Target, a caspase family protein from Streptomyces: MSVLPDPGASRAVLIGTSRYDHLEQLPAVSNNLTALADLLIGPLSLRMSTPHVTVVENPPDPATVMDPLRQAAAEATDTLIVYYAGHGLIDLHDALTLALPHTQPG

Starting binder, a nanobody (VHH): EVQLVESGGGLVQAGGSLRLSCAASGSSFSRVVSRWYRQAPGKQRELVASISYSGGIEYVDSVKGRFTISRDNAENTLYLQMNSLKPEDTAVYYCWDLLLGGQLVEYWGQGTQVTVSS

Predicted complex (target, then binder):
């Protein structure tokens, strides 16, 4: 079934980390966030309204990511879109960890 | 803080042209979507034209073929070229920007009056 998300019943949270204290910088992440927000909100897009799309660039801590995610998950009745661009690290338990600006390797 | 300042409004006879400008100040933010809205006396504000980061463009039906939205990234300025103006185009015109600078933020200009006499 090729049905697009309902813009009124859907939510998006776009997260990106382009600047790091201890890891290689990823300057292209900002362009990815801009382009994706355009695809959700702009002309020729999904036509989501601005309050339904949250962008978090270079979040300083996990709560800055998790709070909008929890709210979007509670509000989405059709589709929840979650996007992350940034470094991923493997922790001591072989779990993938998404790096934030202050994350130290290891 | 970003400020949007419209200019180029005025009084023009029907059939004439005006070019509106919207200059954004104090920003190295990424511009996601830019729009022009208008509000005629006693009516709700309506979308006129929209242009996005990828260059997608939409117009309200009543202005198609007469109005052109464009953007000059070097001057950080949004334009609305308004040709073949009609009395029903009389309104206050507002620019609107959606910018990304850590998060998405909407900004509105103060508006510029366009009056088209018959």
């Amino acid at each position: 079934m090729s049905v697009l998300p309902d813009p009124g019943a859907s939510r998006a949270v776009l997260i990106g980390t382009s600047r790091y204290d201890h890891l290689e910088q990823l300057p292209a992440v900002s362009n990815n966030l801009t382009a994706l927000a355009d695809l959700l909100i702009g002309p020729l897009s999904l036509r989501m309204s601005t309050p339904h799309v949250t962008v978090v660039e270079n979040p300083p801590d996990p709560a800055t990511v998790m709070d909008p995610l929890r709210q979007a998950a509670a509000e989405a009745t059709d589709t929840l879109i979650v996007y992350y661009a940034g470094h991923g690290l493997i922790d001591l338990h072989d779990a993938l960890t998404l790096a934030l600006p202050h994350t130290q390797p290891g | 803080e970003v400020q949007l300042v419209e200019s180029g409004g005025g009084l023009v006879q029907a059939g004439g042209s005006l070019r509106l400008s919207c200059a954004a100040s104090g920003s190295s933010f990424s511009r996601v979507v830019s729009r022009w809205y208008r509000q005629a006396p006693g009516k709700q504000r309506e979308l006129v034209a929209s242009i996005s980061y990828s260059g997608g463009i939409e117009y309200v039906d009543s202005v198609k073929g007469r109005f052109t939205i464009s953007r000059d990234n070097a001057e950080n300025t949004l334009y609305l070229q308004m040709n073949s103006l009609k009395p029903e185009d009389t309104a206050v015109y507002y620019c609107w920007d959606l910018l990304l600078g850590g998060q998405l933020v909407e900004y509105w200009g103060q508006g510029t009056q366009v009056t088209v006499s018959s």

The site ran along a target helix carrying Thr34, Asp38 and Ile41, through a loop bearing Pro43 and Arg47, and onto a strand with Val53, Val55 and Glu57. Numbering is sequential along each chain, with no antibody scheme. Every structure and change in binding here was computed, not measured.

## Step 1: S52D/L98S

Binder Ser52, in CDR2, hydrogen-bonded to target Asp38 and touched Pro43, while Leu98, in CDR3, lay against target Ile41. In the model, S52D/L98S appeared severely detrimental to binding. No reliable pose emerged. A carboxylate facing the target's Asp38 and the loss of a hydrophobic contact were both plausible causes.

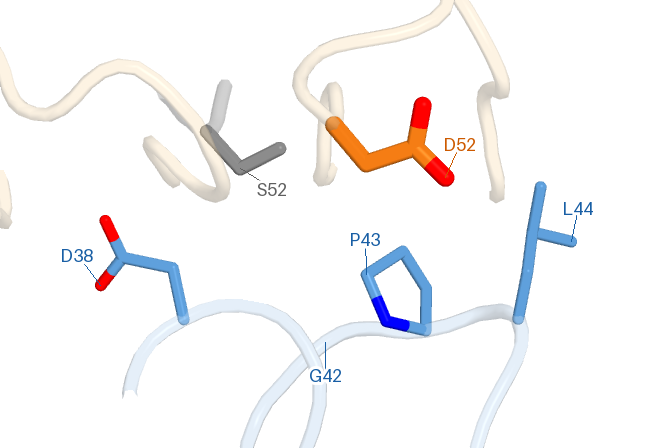
S52D near target Asp38 and Pro43, with the old side chain gray, the new one orange and target residues blue. Only one of the repeated predictions is pictured each time, with dashes for its possible hydrogen bonds; the text follows the consensus of the predictions, so the two can differ.

## Step 2: S30Y/S50V/S52K

Binder Ser30, in CDR1, touched target Thr34; Ser50 and Ser52 both met target Pro43, and Ser52 also bonded to Asp38. Compared with the running best, still the starting design, S30Y/S50V/S52K was predicted to reduce affinity sharply. The binder could not be placed with confidence. Lysine would complement the target's Asp38 in charge, but may have been too long here.

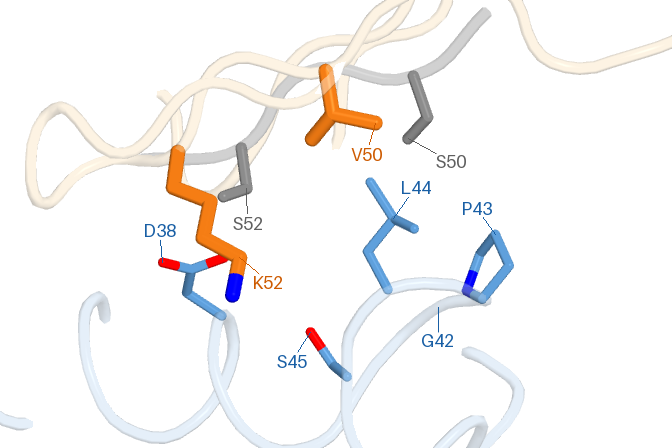
S52K and S50V beside target Asp38, Gly42 and Pro43.

## Step 3: Y53F/L98I

Binder Tyr53 covered target Thr34, Ala35 and Asp38, and Leu98 met target Ile41. With Y53F/L98I, the target was expected to find the binder a much looser partner. The phenylalanine kept the ring's contacts, but the isoleucine moved to target Thr50, and binder Arg35 lost its hydrogen bond to the target's Ile41 backbone. Branching near the backbone at position 98 may have unsettled this patch.

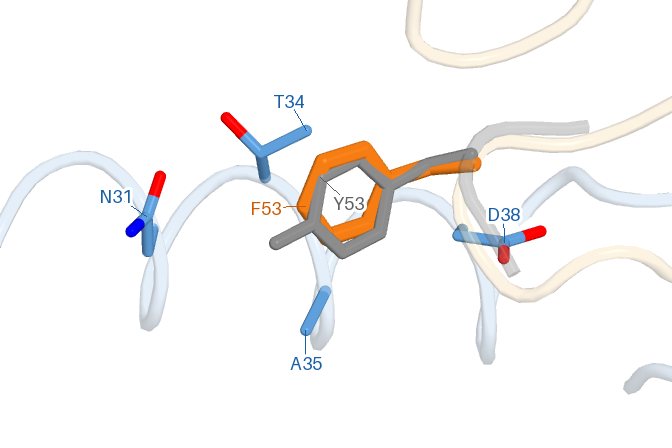
Y53F against target Thr34, Ala35 and Asp38.

## Step 4: Y53D/S54R

Binder Tyr53 lay along the target helix, and Ser54 hydrogen-bonded to target Asp38 through both backbone and side chain. For Y53D/S54R, predicted binding was higher, and this became the running best. The aspartate made no lasting contact, while the arginine settled against target Ala35 and Asp38. Binder Glu58 gained a hydrogen bond to the target's Leu44 backbone. A positive charge beside the helix's acidic residue probably helped, though the mutations came together.

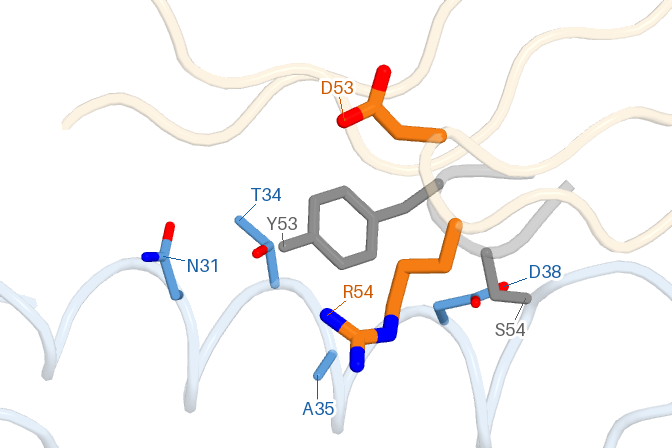
S54R and Y53D near target Thr34, Ala35 and Asp38.

## Step 5: S50D/G56L

Binder Ser50 rested on target Pro43, which binder Gly56 only grazed. S50D/G56L appeared beneficial to predicted binding, and both mutations were carried forward. The aspartate formed a salt bridge with target Arg47, and the leucine covered Pro43. Binder Arg35 now sat close to the target's Arg47, a repulsion the new carboxylate may have offset.

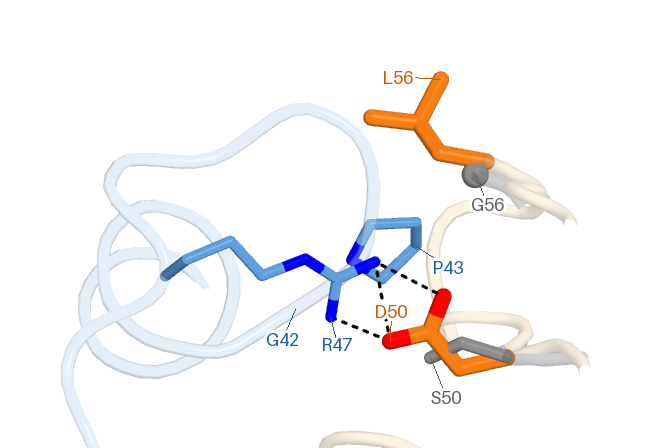
S50D and G56L around target Pro43 and Arg47.

## Step 6: S30R/D53Y

Binder Ser30 now only brushed target Thr34, and Asp53 had no stable partner. Compared with the running best, S30R/D53Y was predicted to roughly preserve affinity, and it was not kept. The arginine reached target Ser30 and paired with Glu57, and the tyrosine regained its helix contacts, while binder Val32 left target Thr34. The added contacts brought no evident advantage.

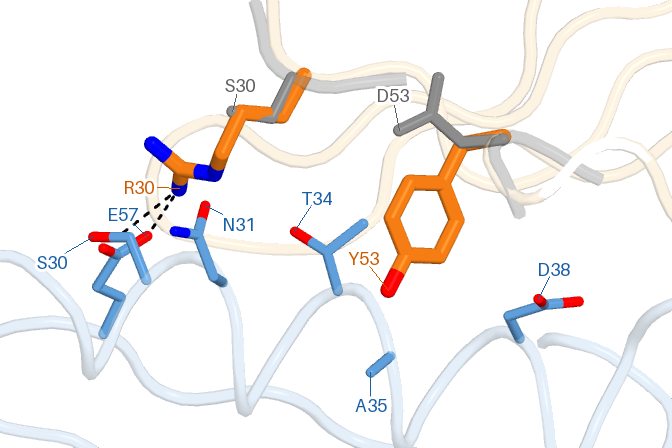
S30R and D53Y near target Ser30, Thr34, Asp38 and Glu57.

## Step 7: L98I/E106M

In CDR3, binder Leu98 contacted target Ile41, and Glu106 contacted target Thr50. Engineering in L98I/E106M was predicted to make the binder a far looser partner. No dependable complex was obtained. Isoleucine at 98 again came under suspicion, but the methionine could also have been responsible.

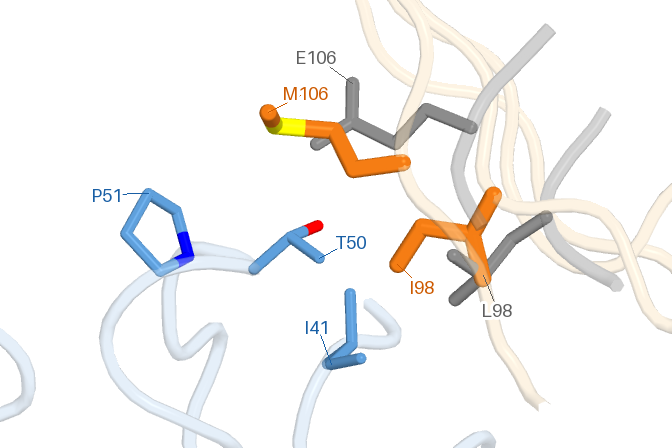
L98I and E106M by target Ile41 and Thr50.

## Step 8: D50S/R54S/L56G

Binder Asp50 and Arg54 now formed salt bridges with target Arg47 and Asp38, respectively, and Leu56 covered target Pro43. For D50S/R54S/L56G, computed binding was much lower. Serine at 54 recovered its hydrogen bonds, but both salt bridges vanished and the glycine hardly reached the target. Neutral hydrogen bonds apparently could not make up for the combined loss of charge pairing and packing.

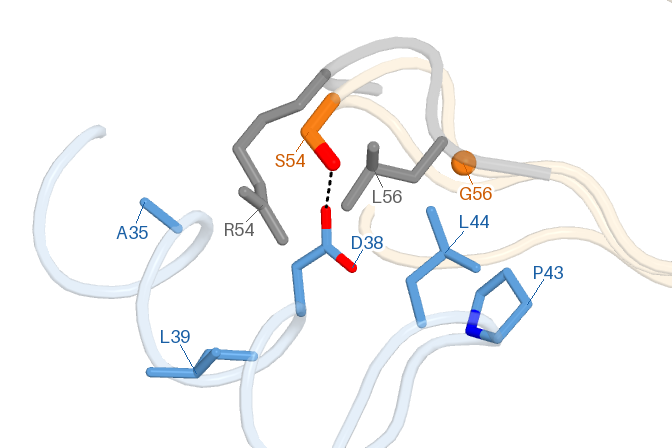
R54S and L56G near target Asp38, Leu39 and Pro43.

## Step 9: D50H/S52H

Binder Asp50 and Ser52 flanked target Pro43, engaging the target's Arg47 and Asp38, respectively. D50H/S52H appeared strongly detrimental to modelled binding. The pose became uncertain. Two imidazoles may have crowded the target loop, and neither offered its arginine a negative charge.

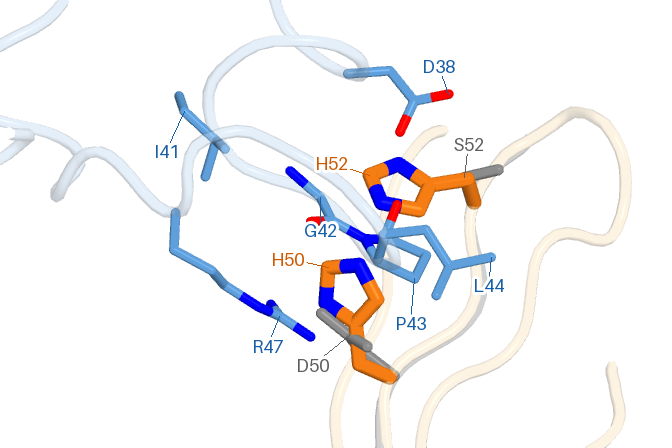
S52H and D50H, laid onto the earlier design's pose, near target Asp38, Pro43 and Arg47.

## Step 10: L98Q/G102F

Binder Leu98 sat on target Ile41, and Gly102 made a main-chain hydrogen bond to the backbone of target Glu57. Relative to the running best, L98Q/G102F was predicted to reduce affinity greatly. No convincing pose was found. Glutamine would put a polar group on a hydrophobic patch, and phenylalanine might restrict the CDR3 backbone.

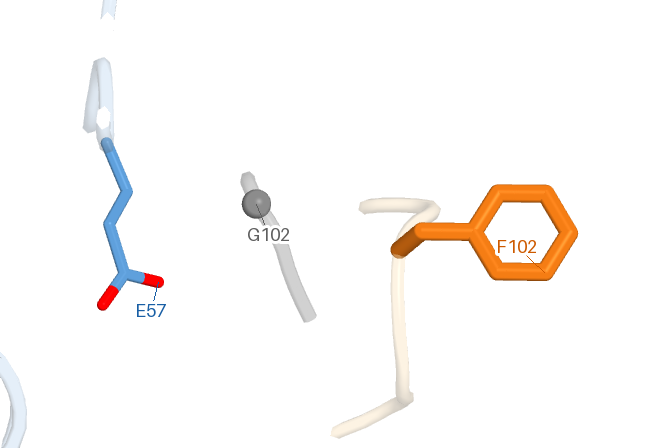
G102F, laid onto the earlier design's pose, beside target Glu57.

## Step 11: V32Y/I57R

Binder Val32 nestled against target Thr34, Ala37 and Asp38, while Ile57 skimmed target Pro43 and Leu44. With V32Y/I57R, the target was expected to find a much looser partner. The binder had no well-defined placement. Tyrosine was plausibly too large for the valine's seat on the helix, although the arginine could have contributed.

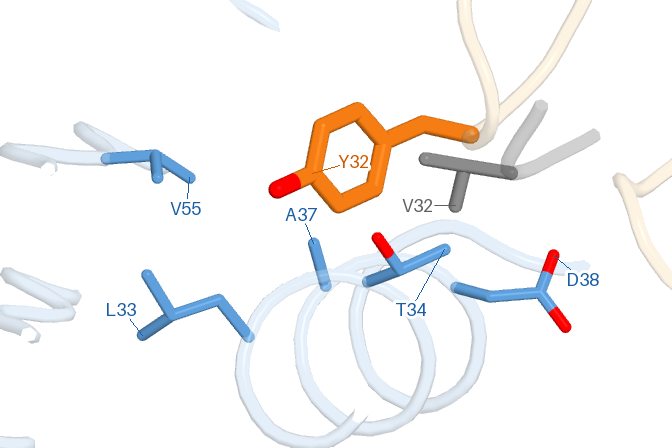
V32Y facing target Thr34, Ala37 and Asp38.

## Step 12: S30R/D53Y/G101K

Binder Ser30 made glancing contact with target Thr34, and neither Asp53 nor Gly101 had a steady partner. For S30R/D53Y/G101K, predicted binding was higher, giving a new running best. The arginine touched target Ser30 and hydrogen-bonded to Asn31; the tyrosine covered the helix and bonded to the target's Ala35 backbone. Binder Leu56 and Leu100 lost some packing.

Only G101K separated this design from step 6, yet the lysine made no persistent contact. The contacts left its role unexplained, though it may have acted through loop shape or overall charge.

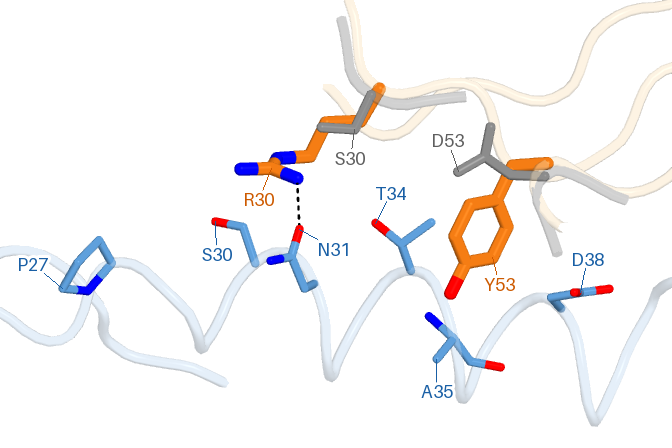
D53Y and S30R near target Ser30, Asn31, Ala35 and Asp38.

## Step 13: L100Q/G102V

Binder Leu100 leaned on target Val55, and Gly102 bonded to the target's Glu57 backbone. L100Q/G102V appeared detrimental to predicted binding. The glutamine hydrogen-bonded to target Thr34 and Glu57, but the Val55 packing and the main-chain bond at 102 were lost. Exposed polar bonds compete with water and were probably a poor exchange.

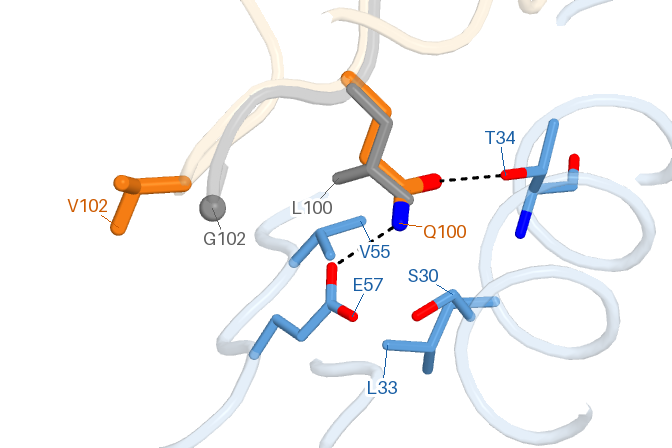
L100Q and G102V near target Thr34, Val55 and Glu57.

## Step 14: V32I/L56S/I57T

Binder Val32 contacted target Ala37 and Asp38, while Leu56 and Ile57 only skirted the target's Pro43 loop. Compared with the running best, V32I/L56S/I57T was predicted to leave affinity about the same, and it was not adopted. Isoleucine kept the valine's contacts, and the polar replacements stayed peripheral, suggesting some latitude at all three positions. Binder Ser52 lost its bond to target Asp38 without obvious cost.

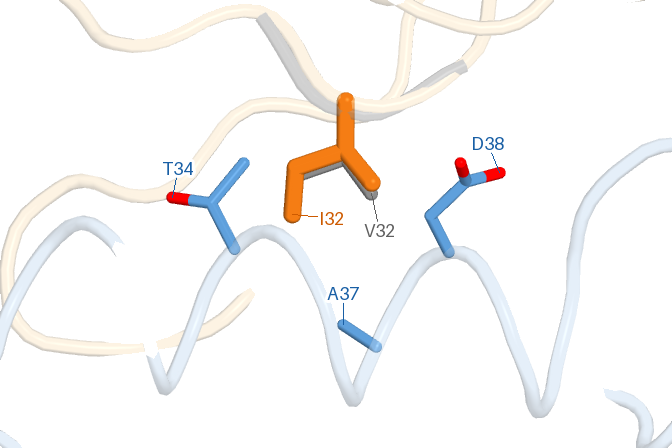
V32I against target Ala37 and Asp38.

## Step 15: R30H/E58I

Binder Arg30 bonded to target Asn31. Binder Glu58 lay over target Pro43 and Leu44, bonding to the Leu44 backbone and pairing with Arg47. With R30H/E58I engineered in, the binder was expected to be a looser partner. Both replacements still touched the target, but all three polar links disappeared. Shape alone seemed insufficient at one or both positions.

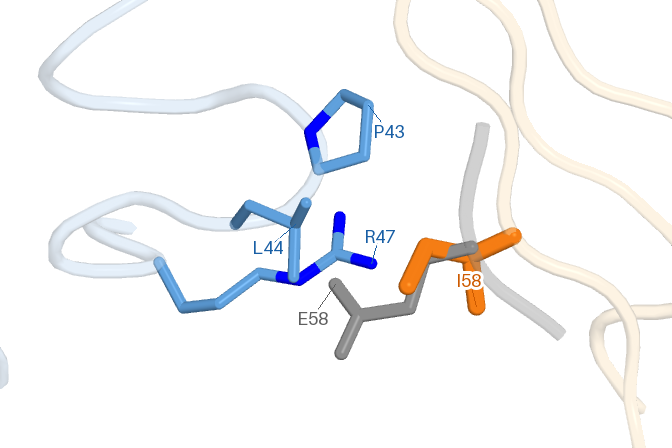
E58I beside target Pro43, Leu44 and Arg47.

## Step 16: L98V/E106Y

Binder Leu98 and Glu106 met target Ile41 and Thr50, respectively. For L98V/E106Y, computed binding was far lower. The tyrosine retained the target's Thr50, but the valine lost Ile41, probably for lack of reach. Every design replacing binder Leu98 had fared badly, though each carried a second mutation.

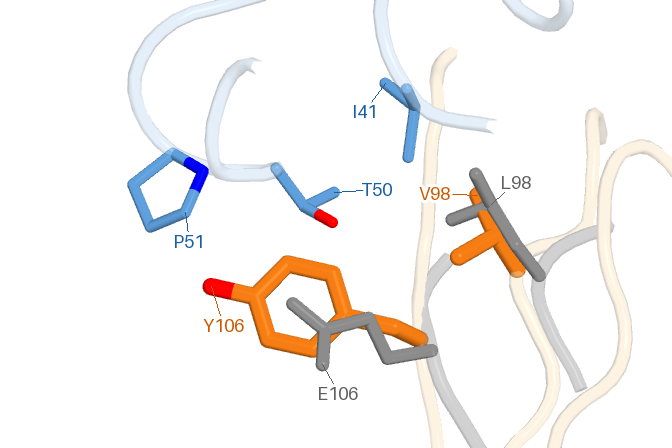
L98V and E106Y near target Ile41 and Thr50.

## Step 17: D50S/R54S/Q103P

Binder Asp50 and Arg54 held the salt bridges to target Arg47 and Asp38, and Gln103 grazed target Val55. In the model, D50S/R54S/Q103P appeared highly detrimental to binding. Both bridges went, as in step 8, which supported their importance. Binder Gly102 also lost its bond to target Glu57, perhaps because the adjacent proline constrained the loop.

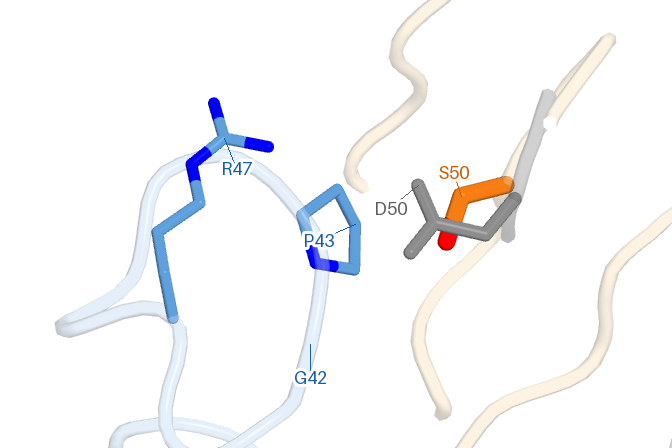
D50S beside target Pro43 and Arg47.

## Step 18: R35W/I57L

Binder Arg35 hydrogen-bonded to the target's Ile41 backbone, close to Arg47, while binder Ile57 lay at the interface edge. Against the running best, R35W/I57L was predicted to reduce affinity steeply. Tryptophan lost that bond, the leucine made no steady contact, and binder Glu58 lost its bond to target Leu44. The arginine's backbone anchor probably mattered more than its like-charge repulsion.

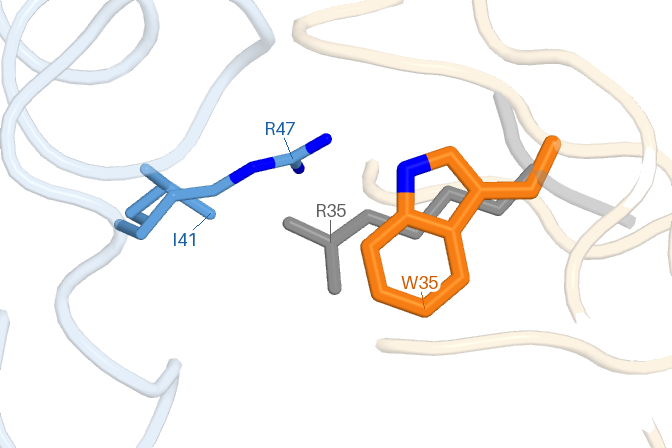
R35W near target Ile41 and Arg47.

## Step 19: R31K/G102F

Binder Arg31 scarcely reached target Thr34, and Gly102 held its main-chain bond to target Glu57. With R31K/G102F, the target was predicted to find the binder a looser partner. The lysine found no stable contact, and binder Arg30 switched from target Asn31 to Glu57. Phenylalanine, like valine before it, lost the main-chain bond, suggesting that this bond depended on glycine's flexibility.

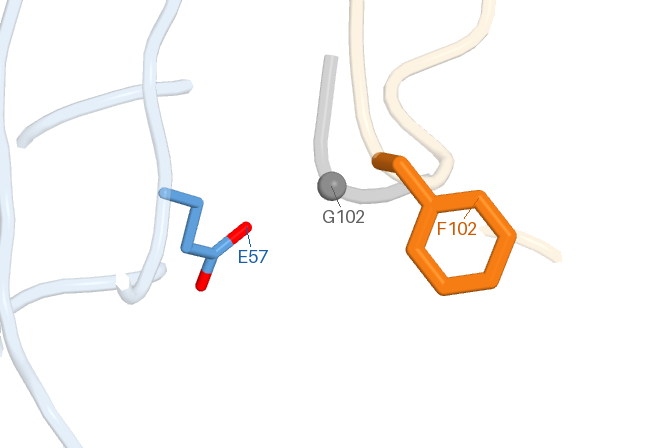
G102F beside target Glu57.

## What the target wants

The best design came from step 12 and carried S30R/S50D/S54R/G56L/G101K. It had a confidently modelled interface and was predicted to bind far better than the starting nanobody.

Final sequence: EVQLVESGGGLVQAGGSLRLSCAASGSSFRRVVSRWYRQAPGKQRELVADISYRGLIEYVDSVKGRFTISRDNAENTLYLQMNSLKPEDTAVYYCWDLLLKGQLVEYWGQGTQVTVSS

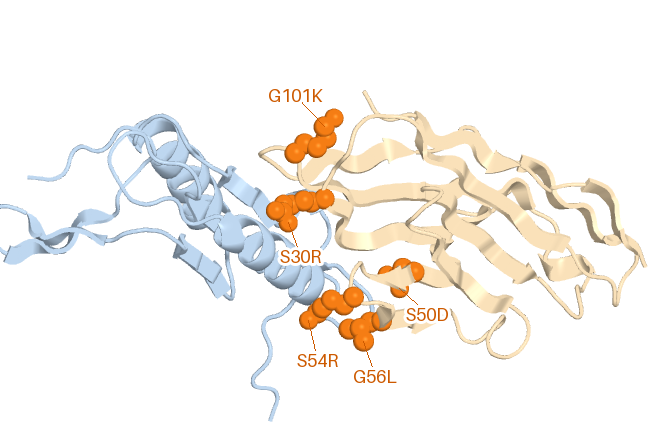
The final complex, with the target pale blue, the binder pale orange and side chains that differ from the start as orange spheres.

The predictions favored complementary charges in CDR2: binder Arg54 against target Asp38, and binder Asp50 and Glu58 against target Arg47. They favored a small serine at binder position 52, valine or isoleucine at 32, and arginine at 35 to reach the target's Ile41 backbone. In CDR3, they favored leucines at 98 and 100 for target Ile41 and Val55, with Leu104 unchanged on the same hydrophobic surface, and glycine at 102 for the bond to the target's Glu57 backbone. Binder Arg30 and Tyr53 added helix contacts, but improved predicted binding only alongside Lys101.

The predictions disfavored bulky or charged residues at binder position 52, a large ring at 32 or 35, replacing Leu98 or Gly102, and giving up the salt bridges, while positions 56 and 57 seemed to tolerate small polar residues. Because the mutations came in groups, most of these single-position preferences remained inferences.